# Antibody Fv design against a bacterial toxin

A helix tryptophan, flanked by a short strand and further aromatic residues, marks this site on a bacterial toxin. Every statement here about binding, and every structure, comes from computation rather than experiment.

Target sequence: MASTGVHPRVCLRHPELSEDDVLAAWKGVIASSPRLQKDRDEYVAVGFDGNGRLLEMVAVRGANGHWLIYHAMTPPSARTLGELGMGR

Starting Fv: VH: QVQLEQSGAEVKKPGSSVKVSCKASGPKITSHFISWVRQAPGQGLEWMGRILPALDLTNYAQKFQGRVTFTADKSTATSYMELRSLKSEDTAVYYCARDESIYYTLVIRVWGLGTTVTVSS VL: DIVMTQSPLSLPVIPGEPASISCRSSQSLVGFNGKNLLDWYLQKPGQSPQLLIYLGSNRASGVPDRFSGSGSGTDFTLTISRVEAEDVGVYYCLQTYNSKSPTFGGGTKLEIK

The predicted pose of the binder on its target:
């Protein structure tokens, strides 16, 4: 099965998030949208982590078929919510 | 076991608004999306949007953007759909449904019984 | 929006015989998880819709195993191996590939000859 990893920069930029939090949110994705990129498969998503927080995430699928989450933060930005068709 | 109870049938005049309620019974579910789907007589299903009551987040189908508003009252576990500027084409059965997260998507799982809205002069 | 085209529009069937219902999308529904983001619903006469199949091929709880979903990418099939009288109704596919704008197919009415 394809595996999913978390880029080290995510937790460095957002030390309140652990890799386990991000991976939990990835399993708990409730909305996602592809981004059209010529040279890679990229998705924006939101999901609930194990602590009830809603995380935004951006992930890319590499040539080997595995996923790398290279951006995550909480709460989701207005831009990300808009990209997913959500708002207040 | 979750059940969704919808308000009763409505007869409305063109140009008016309708507000349909959807009350969840059973375990606390304010952390799940509630979808709204309508079905005109003899026609197919049409997804209108969804609301996540816990975070007051909404997702409106483009066709209804600007005409529909979803709200929720967490204390009563009740969600509402208000459709404004009604036209005869809005005559339909309006369903609420609870979405569940399954493998990176939302799946519409539990459906209310529907609320018939008739728009006529 | 992703356009979902179902065929046939009406499908008369003799009980005990197989039935197949087709759903085609205007673009691939393969999501970032490698799953087909397509679900199937049945609306029996006078009832609310009920989930039959999710993620292309997974039967929902309580759905008989005579129902199966297959296909990938843009072409999907719901198969009933032996139709029973209780299977009458309108079948809808739903794409959830674009969570911003899920869209239903137009429906296929299954009826007994």
């Amino acid at each position: 099965m394809a595996s999913t990893g978390v880029h080290p920069r995510v937790c460095l930029r957002h030390p309140e998030l652990s890799e386990d939090d991000v991976l939990a949110a990835w399993k708990g994705v409730i909305a996602s949208s592809p981004r059209l990129q010529k040279d890679r498969d990229e998705y924006v998503a939101v999901g609930f982590d194990g602590n009830g927080r809603l995380l935004e995430m951006v992930a890319v699928r590499g040539a080997n078929g595995h996923w790398l989450i290279y951006h995550a933060m909480t709460p989701p930005s207005a831009r990300t919510l808009g990209e997913l068709g959500m708002g207040r | 076991q979750v059940q969704l109870e919808q308000s009763g049938a409505e007869v409305k005049k063109p140009g008016s608004s309708v507000k349909v309620s959807c009350k969840a019974s059973g375990p606390k579910i304010t952390s799940h999306f509630i979808s709204w789907v309508r079905q005109a007589p003899g026609q197919g299903l049409e997804w209108m949007g969804r609301i996540l009551p816990a975070l007051d987040l909404t997702n409106y189908a483009q066709k209804f953007q600007g005409r529909v508003t979803f709200t929720a009252d967490k204390s009563t576990a009740t969600s509402y759909m208000e459709l404004r500027s009604l036209k005869s084409e809005d005559t339909a059965v309006y369903y609420c449904a609870r979405d569940e997260s399954i493998y990176y998507t939302l799946v519409i799982r539990v459906w209310g019984l529907g609320t018939t809205v008739t728009v006529s002069s | 929006d992703i356009v979902m085209t179902q065929s046939p529009l009406s499908l008369p069937v003799i009980p005990g015989e197989p039935a197949s219902i087709s759903c085609r999308s205007s673009q691939s529904l393969v999501g970032f998880n490698g799953k087909n983001l397509l679900d199937w619903y049945l609306q029996k006469p006078g009832q609310s819709p009920q989930l039959l199949i999710y993620l292309g091929s997974n039967r929902a709880s309580g759905v008989p195993d005579r129902f199966s979903g297959s296909g990938s990418g843009t072409d999907f099939t719901l198969t009933i191996s032996r139709v029973e009288a209780e299977d009458v109704g309108v079948y809808y596919c739903l794409q959830t590939y674009n969570s911003k704008s899920p869209t239903f197919g137009g429906g296929t009415k299954l009826e007994i000859k």

Heavy- and light-chain residues carry the prefixes H: and L:, and unprefixed residues are the toxin's. Numbering is sequential along each chain. Each step is made on, and compared with, the best design so far.

Step 1. H:T58F + H:S101V alters a CDR-H2 threonine that hydrogen-bonds to the Gly87 backbone and a CDR-H3 serine that grazes Gly28, Val29 and Ile30. The pair is predicted to be deleterious and is dropped. No reliable pose emerges, and neither replacement can be blamed individually.

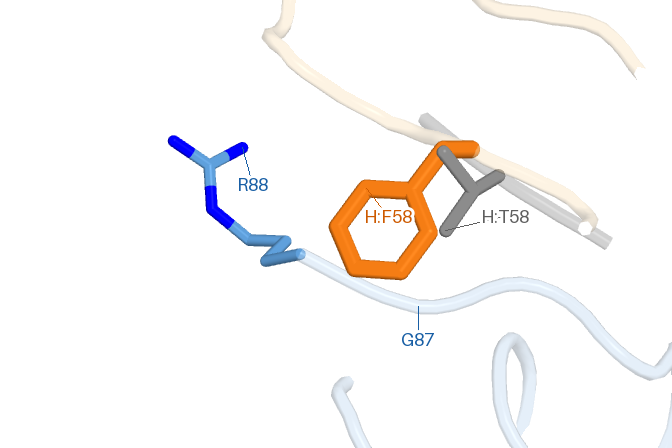
H:T58F beside Gly87 and Arg88, with the old side chain gray, the new one orange and target residues blue. The close-ups each come from a single predicted structure, whose polar contacts are dashed; some don't hold up in repeat predictions, and the text doesn't count them.

Step 2. L:S99G removes a CDR-L3 side chain from a residue that rests on Ala31 and hydrogen-bonds to the Ser32 backbone. Computed binding goes down, so serine stays. The pose is uncertain, but losing the hydroxyl and adding flexibility could loosen the loop's hold on this strand.

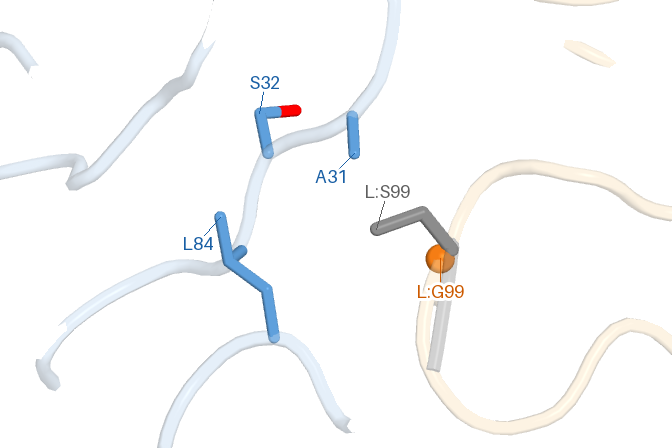
L:S99G with Ala31, Ser32 and Leu84.

Step 3. L:S99Q puts a longer polar side chain at the same contact with Ala31 and Ser32. It scores below the starting design and is discarded. Without a dependable pose, one can only infer that size matters here as well as polarity.

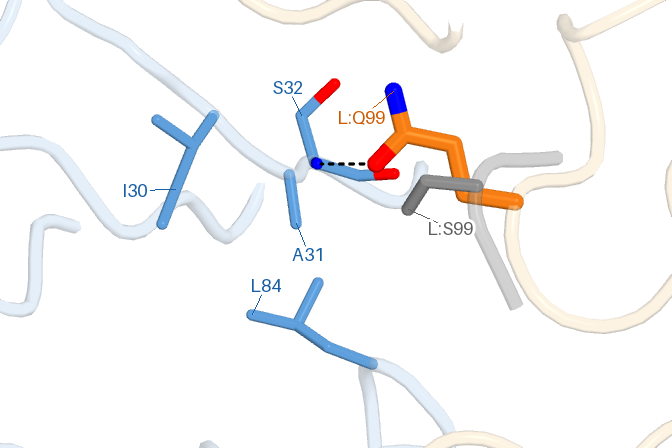
L:S99Q near Ile30, Ala31, Ser32 and Leu84.

Step 4. L:Y97W replaces a CDR-L3 tyrosine that lies against Pro34 and hydrogen-bonds to Tyr43. The change is expected to reduce affinity and is not kept. The complex is not modelled with confidence; tryptophan lacks the hydroxyl and may be too broad.

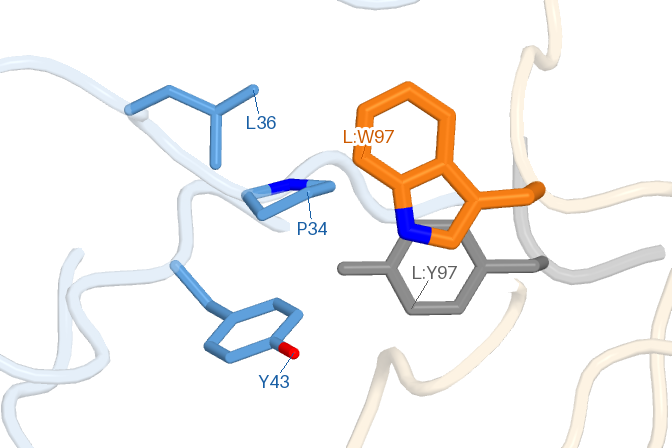
L:Y97W with Pro34, Leu36 and Tyr43.

Step 5. H:S101G trims the serine that skims Gly28 through Ile30. It is predicted to be neutral, and serine is retained. Glycine makes no lasting contact. H:Tyr104 loses its packing on Trp26 and Lys27, and H:Leu106 on Ile30, while H:Tyr103 reaches Lys27, H:Leu57 reaches Met86 and H:Arg50 bonds to the Ile30 backbone. These shifts apparently cancel.

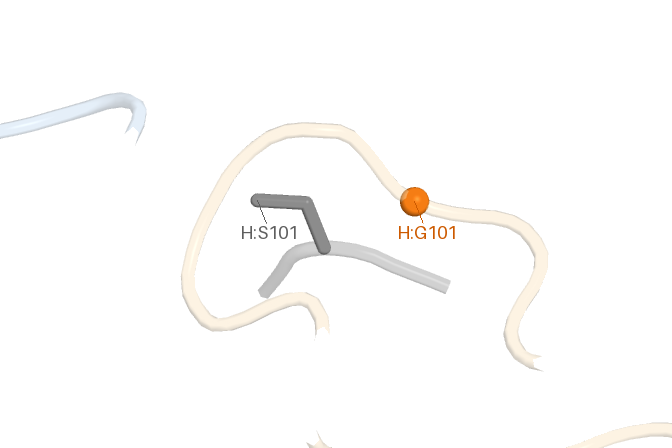
H:S101G, with the old binder laid onto the new pose and no target residue close enough to draw.

Step 6. H:T30P changes a CDR-H1 threonine with no persistent target contact. It is predicted to strengthen binding and joins the best design so far. Proline only brushes Phe48, but neighboring H:Ser31 now packs on that ring, while H:Asn59 loses its hydrogen bond to Gly85. Proline's restricted backbone may hold the loop toward Phe48.

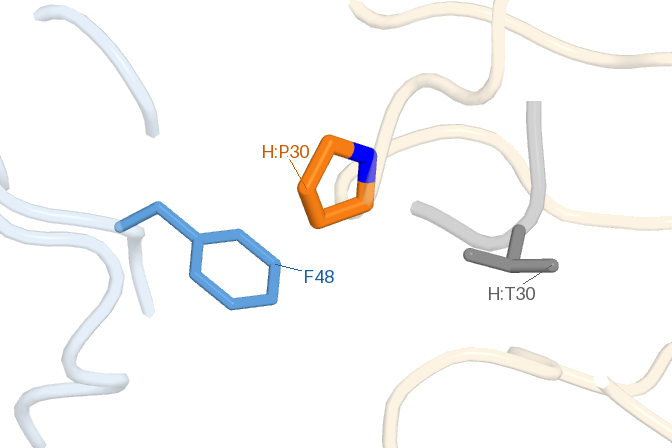
H:T30P beside Phe48, with the old binder laid onto the new pose.

Step 7. L:F32D puts a carboxylate in place of the CDR-L1 ring nestled among Trp26, Ser32, Tyr43 and Trp67. Computed binding goes down sharply, and phenylalanine stays. No trustworthy pose results. Burying a charge in this largely aromatic pocket, while giving up the ring's packing, is probably costly.

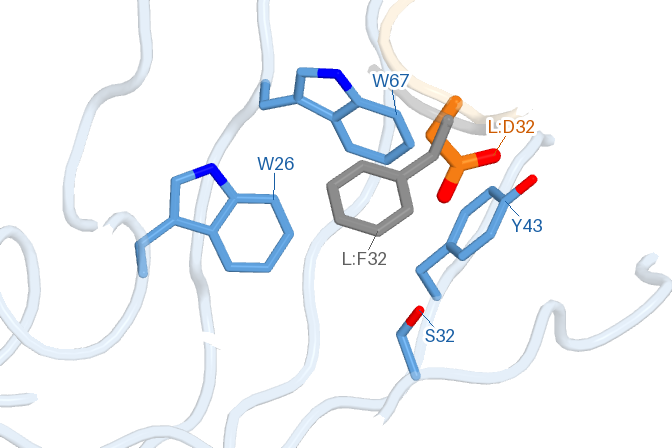
L:F32D with Trp26, Ser32, Tyr43 and Trp67, the variant laid onto the earlier design's pose.

Step 8. L:G31V adds a branched side chain to a CDR-L1 glycine in slight contact with Tyr43. The variant scores below the best design so far and is set aside. Its pose is unresolved; valine may crowd Tyr43 or disfavor the loop shape that positions L:Phe32.

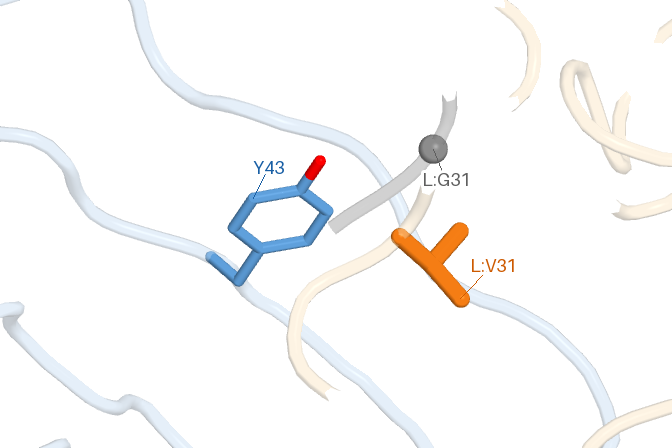
L:G31V next to Tyr43.

Step 9. H:D56G removes a CDR-H2 carboxylate at the fringe of Gly87 and Arg88. Computed binding is essentially unchanged, so aspartate remains. Glycine keeps the same faint contacts, suggesting that the charge gains little from the nearby arginine.

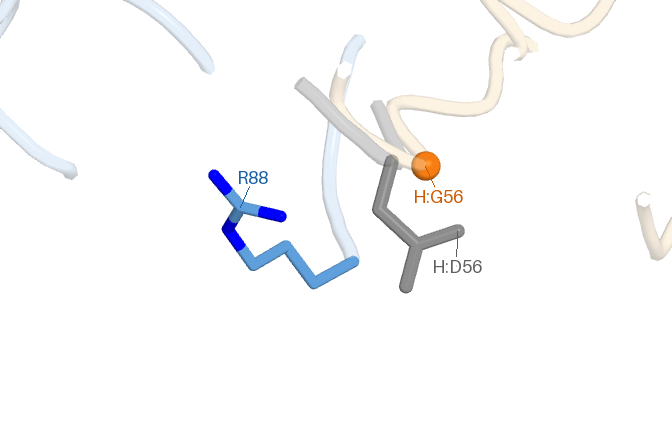
H:D56G near Arg88.

Step 10. H:L57V shortens a CDR-H2 leucine that packs against Leu81 and Arg88. It is predicted to be strongly deleterious and is rejected. The pose cannot be trusted, but valine plausibly falls short of Leu81 despite being hydrophobic too.

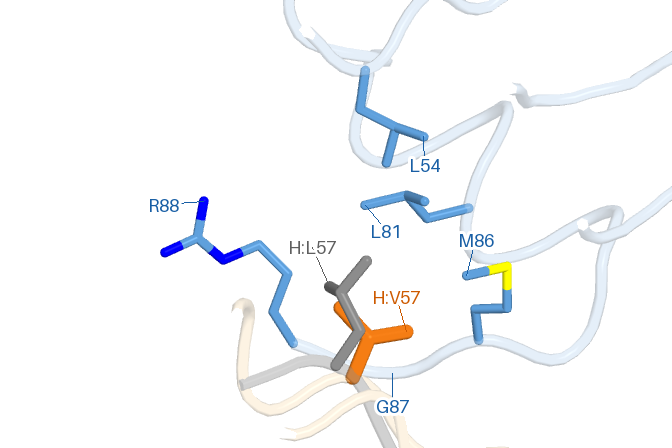
H:L57V with Leu54, Leu81, Met86, Gly87 and Arg88.

Step 11. H:Y104L replaces the CDR-H3 ring that covers Trp26, Lys27 and Val29. The replacement is predicted to weaken binding, and tyrosine is kept. Leucine still meets Trp26 and Val29 but misses Lys27, so the ring's greater reach probably matters.

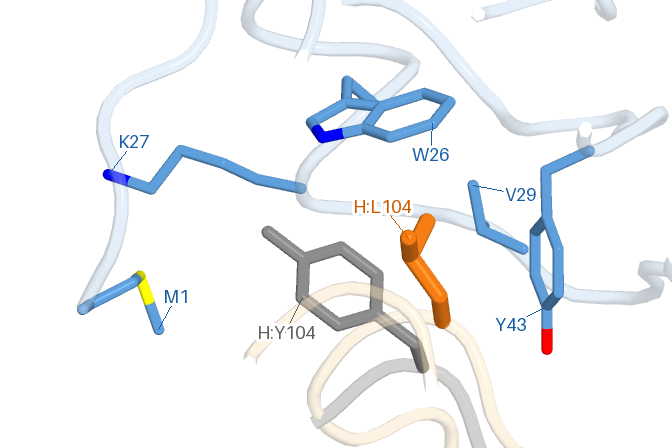
H:Y104L with Met1, Trp26, Lys27, Val29 and Tyr43.

Step 12. L:N33M + L:G34D changes adjacent CDR-L1 residues, neither in steady contact with the toxin. The pair is expected to enhance affinity greatly, and both replacements are carried forward. L:Met33 packs on Ala2, Trp26 and Trp67. L:Asp34 lies against Ala2, Arg61 and Trp67, forming a salt bridge with Arg61 and a hydrogen bond to Trp67. L:Phe32 trades Trp67 for Ala45, and L:Asn98 engages Ser33 and Pro34. A flexible hydrophobe suits the tryptophans and an acid suits the arginine, though their contributions cannot be separated.

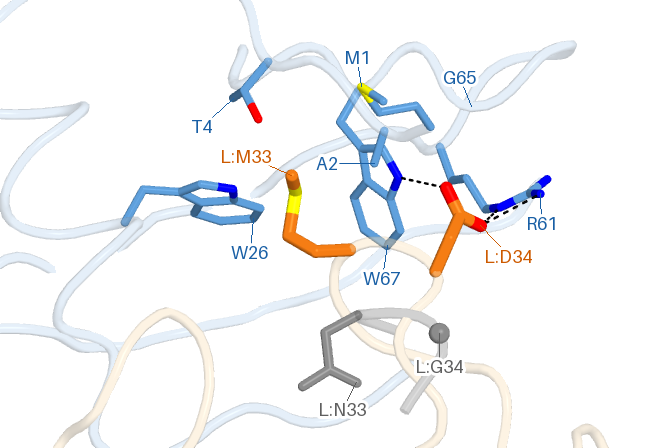
L:N33M + L:G34D with Ala2, Trp26, Arg61 and Trp67 among the target residues.

Step 13. H:D56N neutralizes the aspartate that borders Gly87 and Arg88. It scores level with the best design so far and is not adopted. Asparagine is equally peripheral, and elsewhere H:Tyr103 picks up Lys27. As in step 9, the charge seems dispensable.

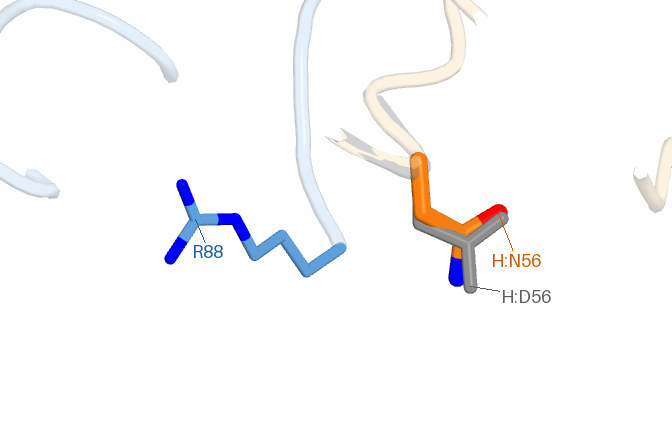
H:D56N near Arg88.

Step 14. H:L52N + L:S99V alters a CDR-H2 leucine resting on Phe48 and the serine on Ala31, which by now also pairs backbone to backbone with Ser32. The combination scores far below the best design so far and is dropped. No credible pose is obtained. Either a polar amide against Phe48 or a branched side chain against the strand could be responsible.

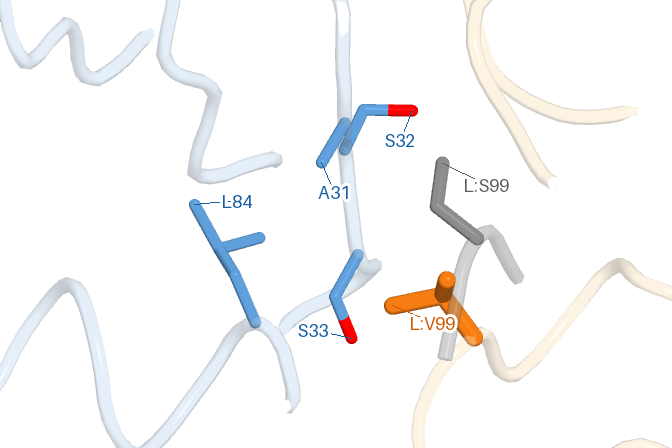
L:S99V with Ala31, Ser32, Ser33 and Leu84.

Step 15. L:S99E brings a long acidic side chain to that same Ala31 and Ser32 contact. It is expected to reduce affinity substantially, so serine stays. Glutamate keeps Ala31 and a hydrogen bond to the Ser32 backbone, but the backbone pairing disappears. Although L:Lys100 gains Glu83, H:Tyr104 loses its backbone bond with Lys27, L:Met33 leaves Ala2, and L:Asp34 loses its hydrogen bond to Trp67. A poor fit here may displace the wider interface.

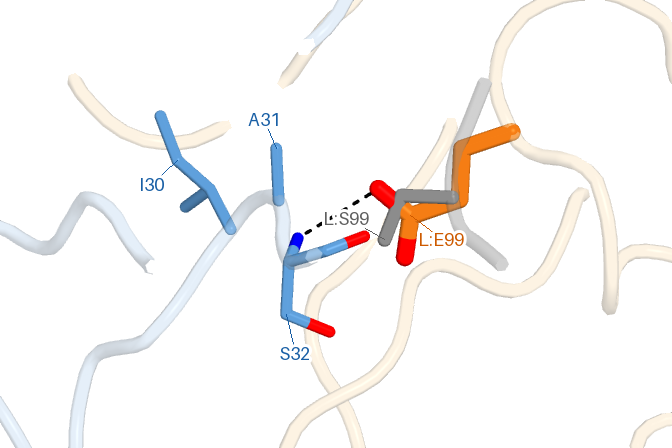
L:S99E with Ile30, Ala31 and Ser32.

Step 16. L:N98D adds a charge to the CDR-L3 residue that hydrogen-bonds to Ser33 and packs on Ser33 and Pro34. This is predicted to be beneficial and is carried forward. Aspartate preserves those contacts, L:Lys100 gains a hydrogen bond to Ser33, and H:Tyr103 settles on Lys27. The carboxylate may accept a stronger hydrogen bond or help orient the lysine, but its own contacts do not explain the gain.

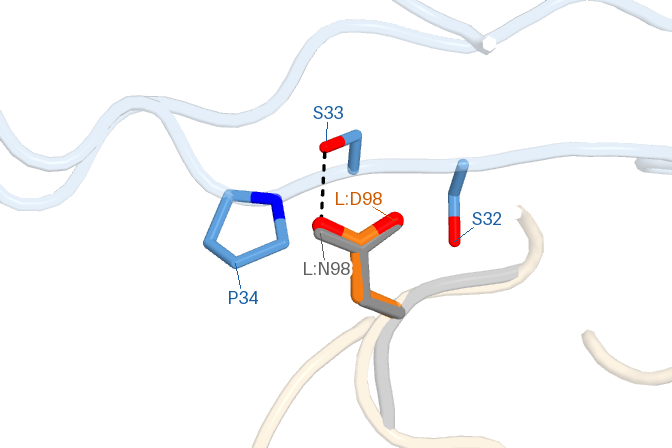
L:N98D with Ser32, Ser33 and Pro34.

Step 17. L:F32L + L:S99E changes the ring contacting Trp26, Val29, Ser32, Tyr43 and Ala45, together with the serine bound to Ala31 and Ser32. Computed binding goes down, and neither replacement is kept. Leucine stays in the pocket, exchanging Ala45 for Trp67, while glutamate again lacks the backbone pairing. H:Leu57 gains Gly87, but L:Asp34 loses packing on Trp67, L:Tyr97 leaves Pro34, and L:Asp98 loses its bond to Ser33. Step 15 makes glutamate a likely cause; leucine's own effect is unknown.

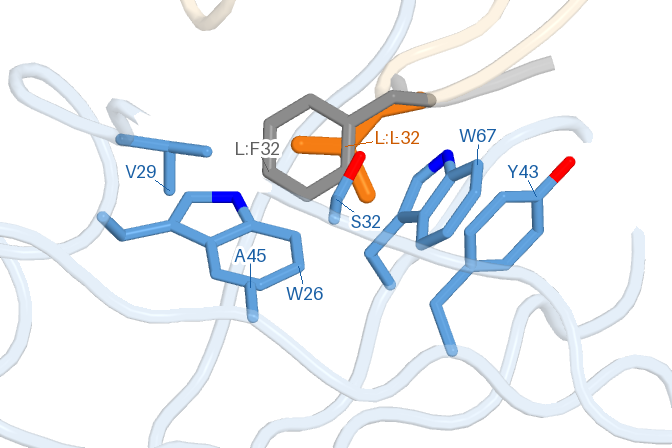
L:F32L with Trp26, Val29, Ser32, Tyr43, Ala45 and Trp67.

The best design overall is that of step 16, carrying H:T30P + L:N33M + L:G34D + L:N98D. It scores far above the start, and its interface is predicted with confidence.

Final Fv: VH: QVQLEQSGAEVKKPGSSVKVSCKASGPKIPSHFISWVRQAPGQGLEWMGRILPALDLTNYAQKFQGRVTFTADKSTATSYMELRSLKSEDTAVYYCARDESIYYTLVIRVWGLGTTVTVSS VL: DIVMTQSPLSLPVIPGEPASISCRSSQSLVGFMDKNLLDWYLQKPGQSPQLLIYLGSNRASGVPDRFSGSGSGTDFTLTISRVEAEDVGVYYCLQTYDSKSPTFGGGTKLEIK

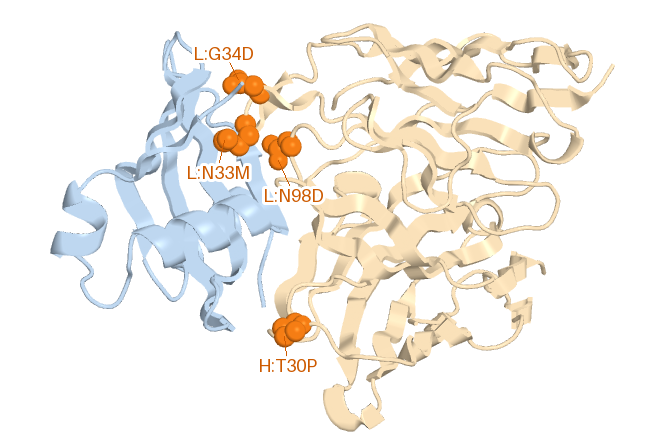
The final complex, with the target pale blue, the binder pale orange and side chains that differ from the start as orange spheres.

The predictions favor hydrophobic cover around Trp26, supplied by L:Phe32, L:Met33 and H:Tyr104, with the acidic L:Asp34 alongside to meet Arg61 and Trp67. Support for L:Met33 and L:Asp34 applies to the pair. Along Ala31 through Pro34, they favor tyrosine at L:97, aspartate at L:98 and a small serine at L:99 that allows backbone pairing with Ser32. On the heavy chain, they favor proline at H:30 near Phe48 and leucine's full reach at H:57 toward Leu81. H:Leu52 on Phe48 and H:Thr58 on the Gly87 backbone are sensible to retain, though neither is tested alone.

The models argue against an acid at L:32, valine in place of L:Gly31, a larger ring at L:97, shorter side chains at H:57 or H:104, and any of the alternatives tried at L:99. H:56 tolerates glycine or asparagine, and H:101 tolerates glycine, with no predicted gain.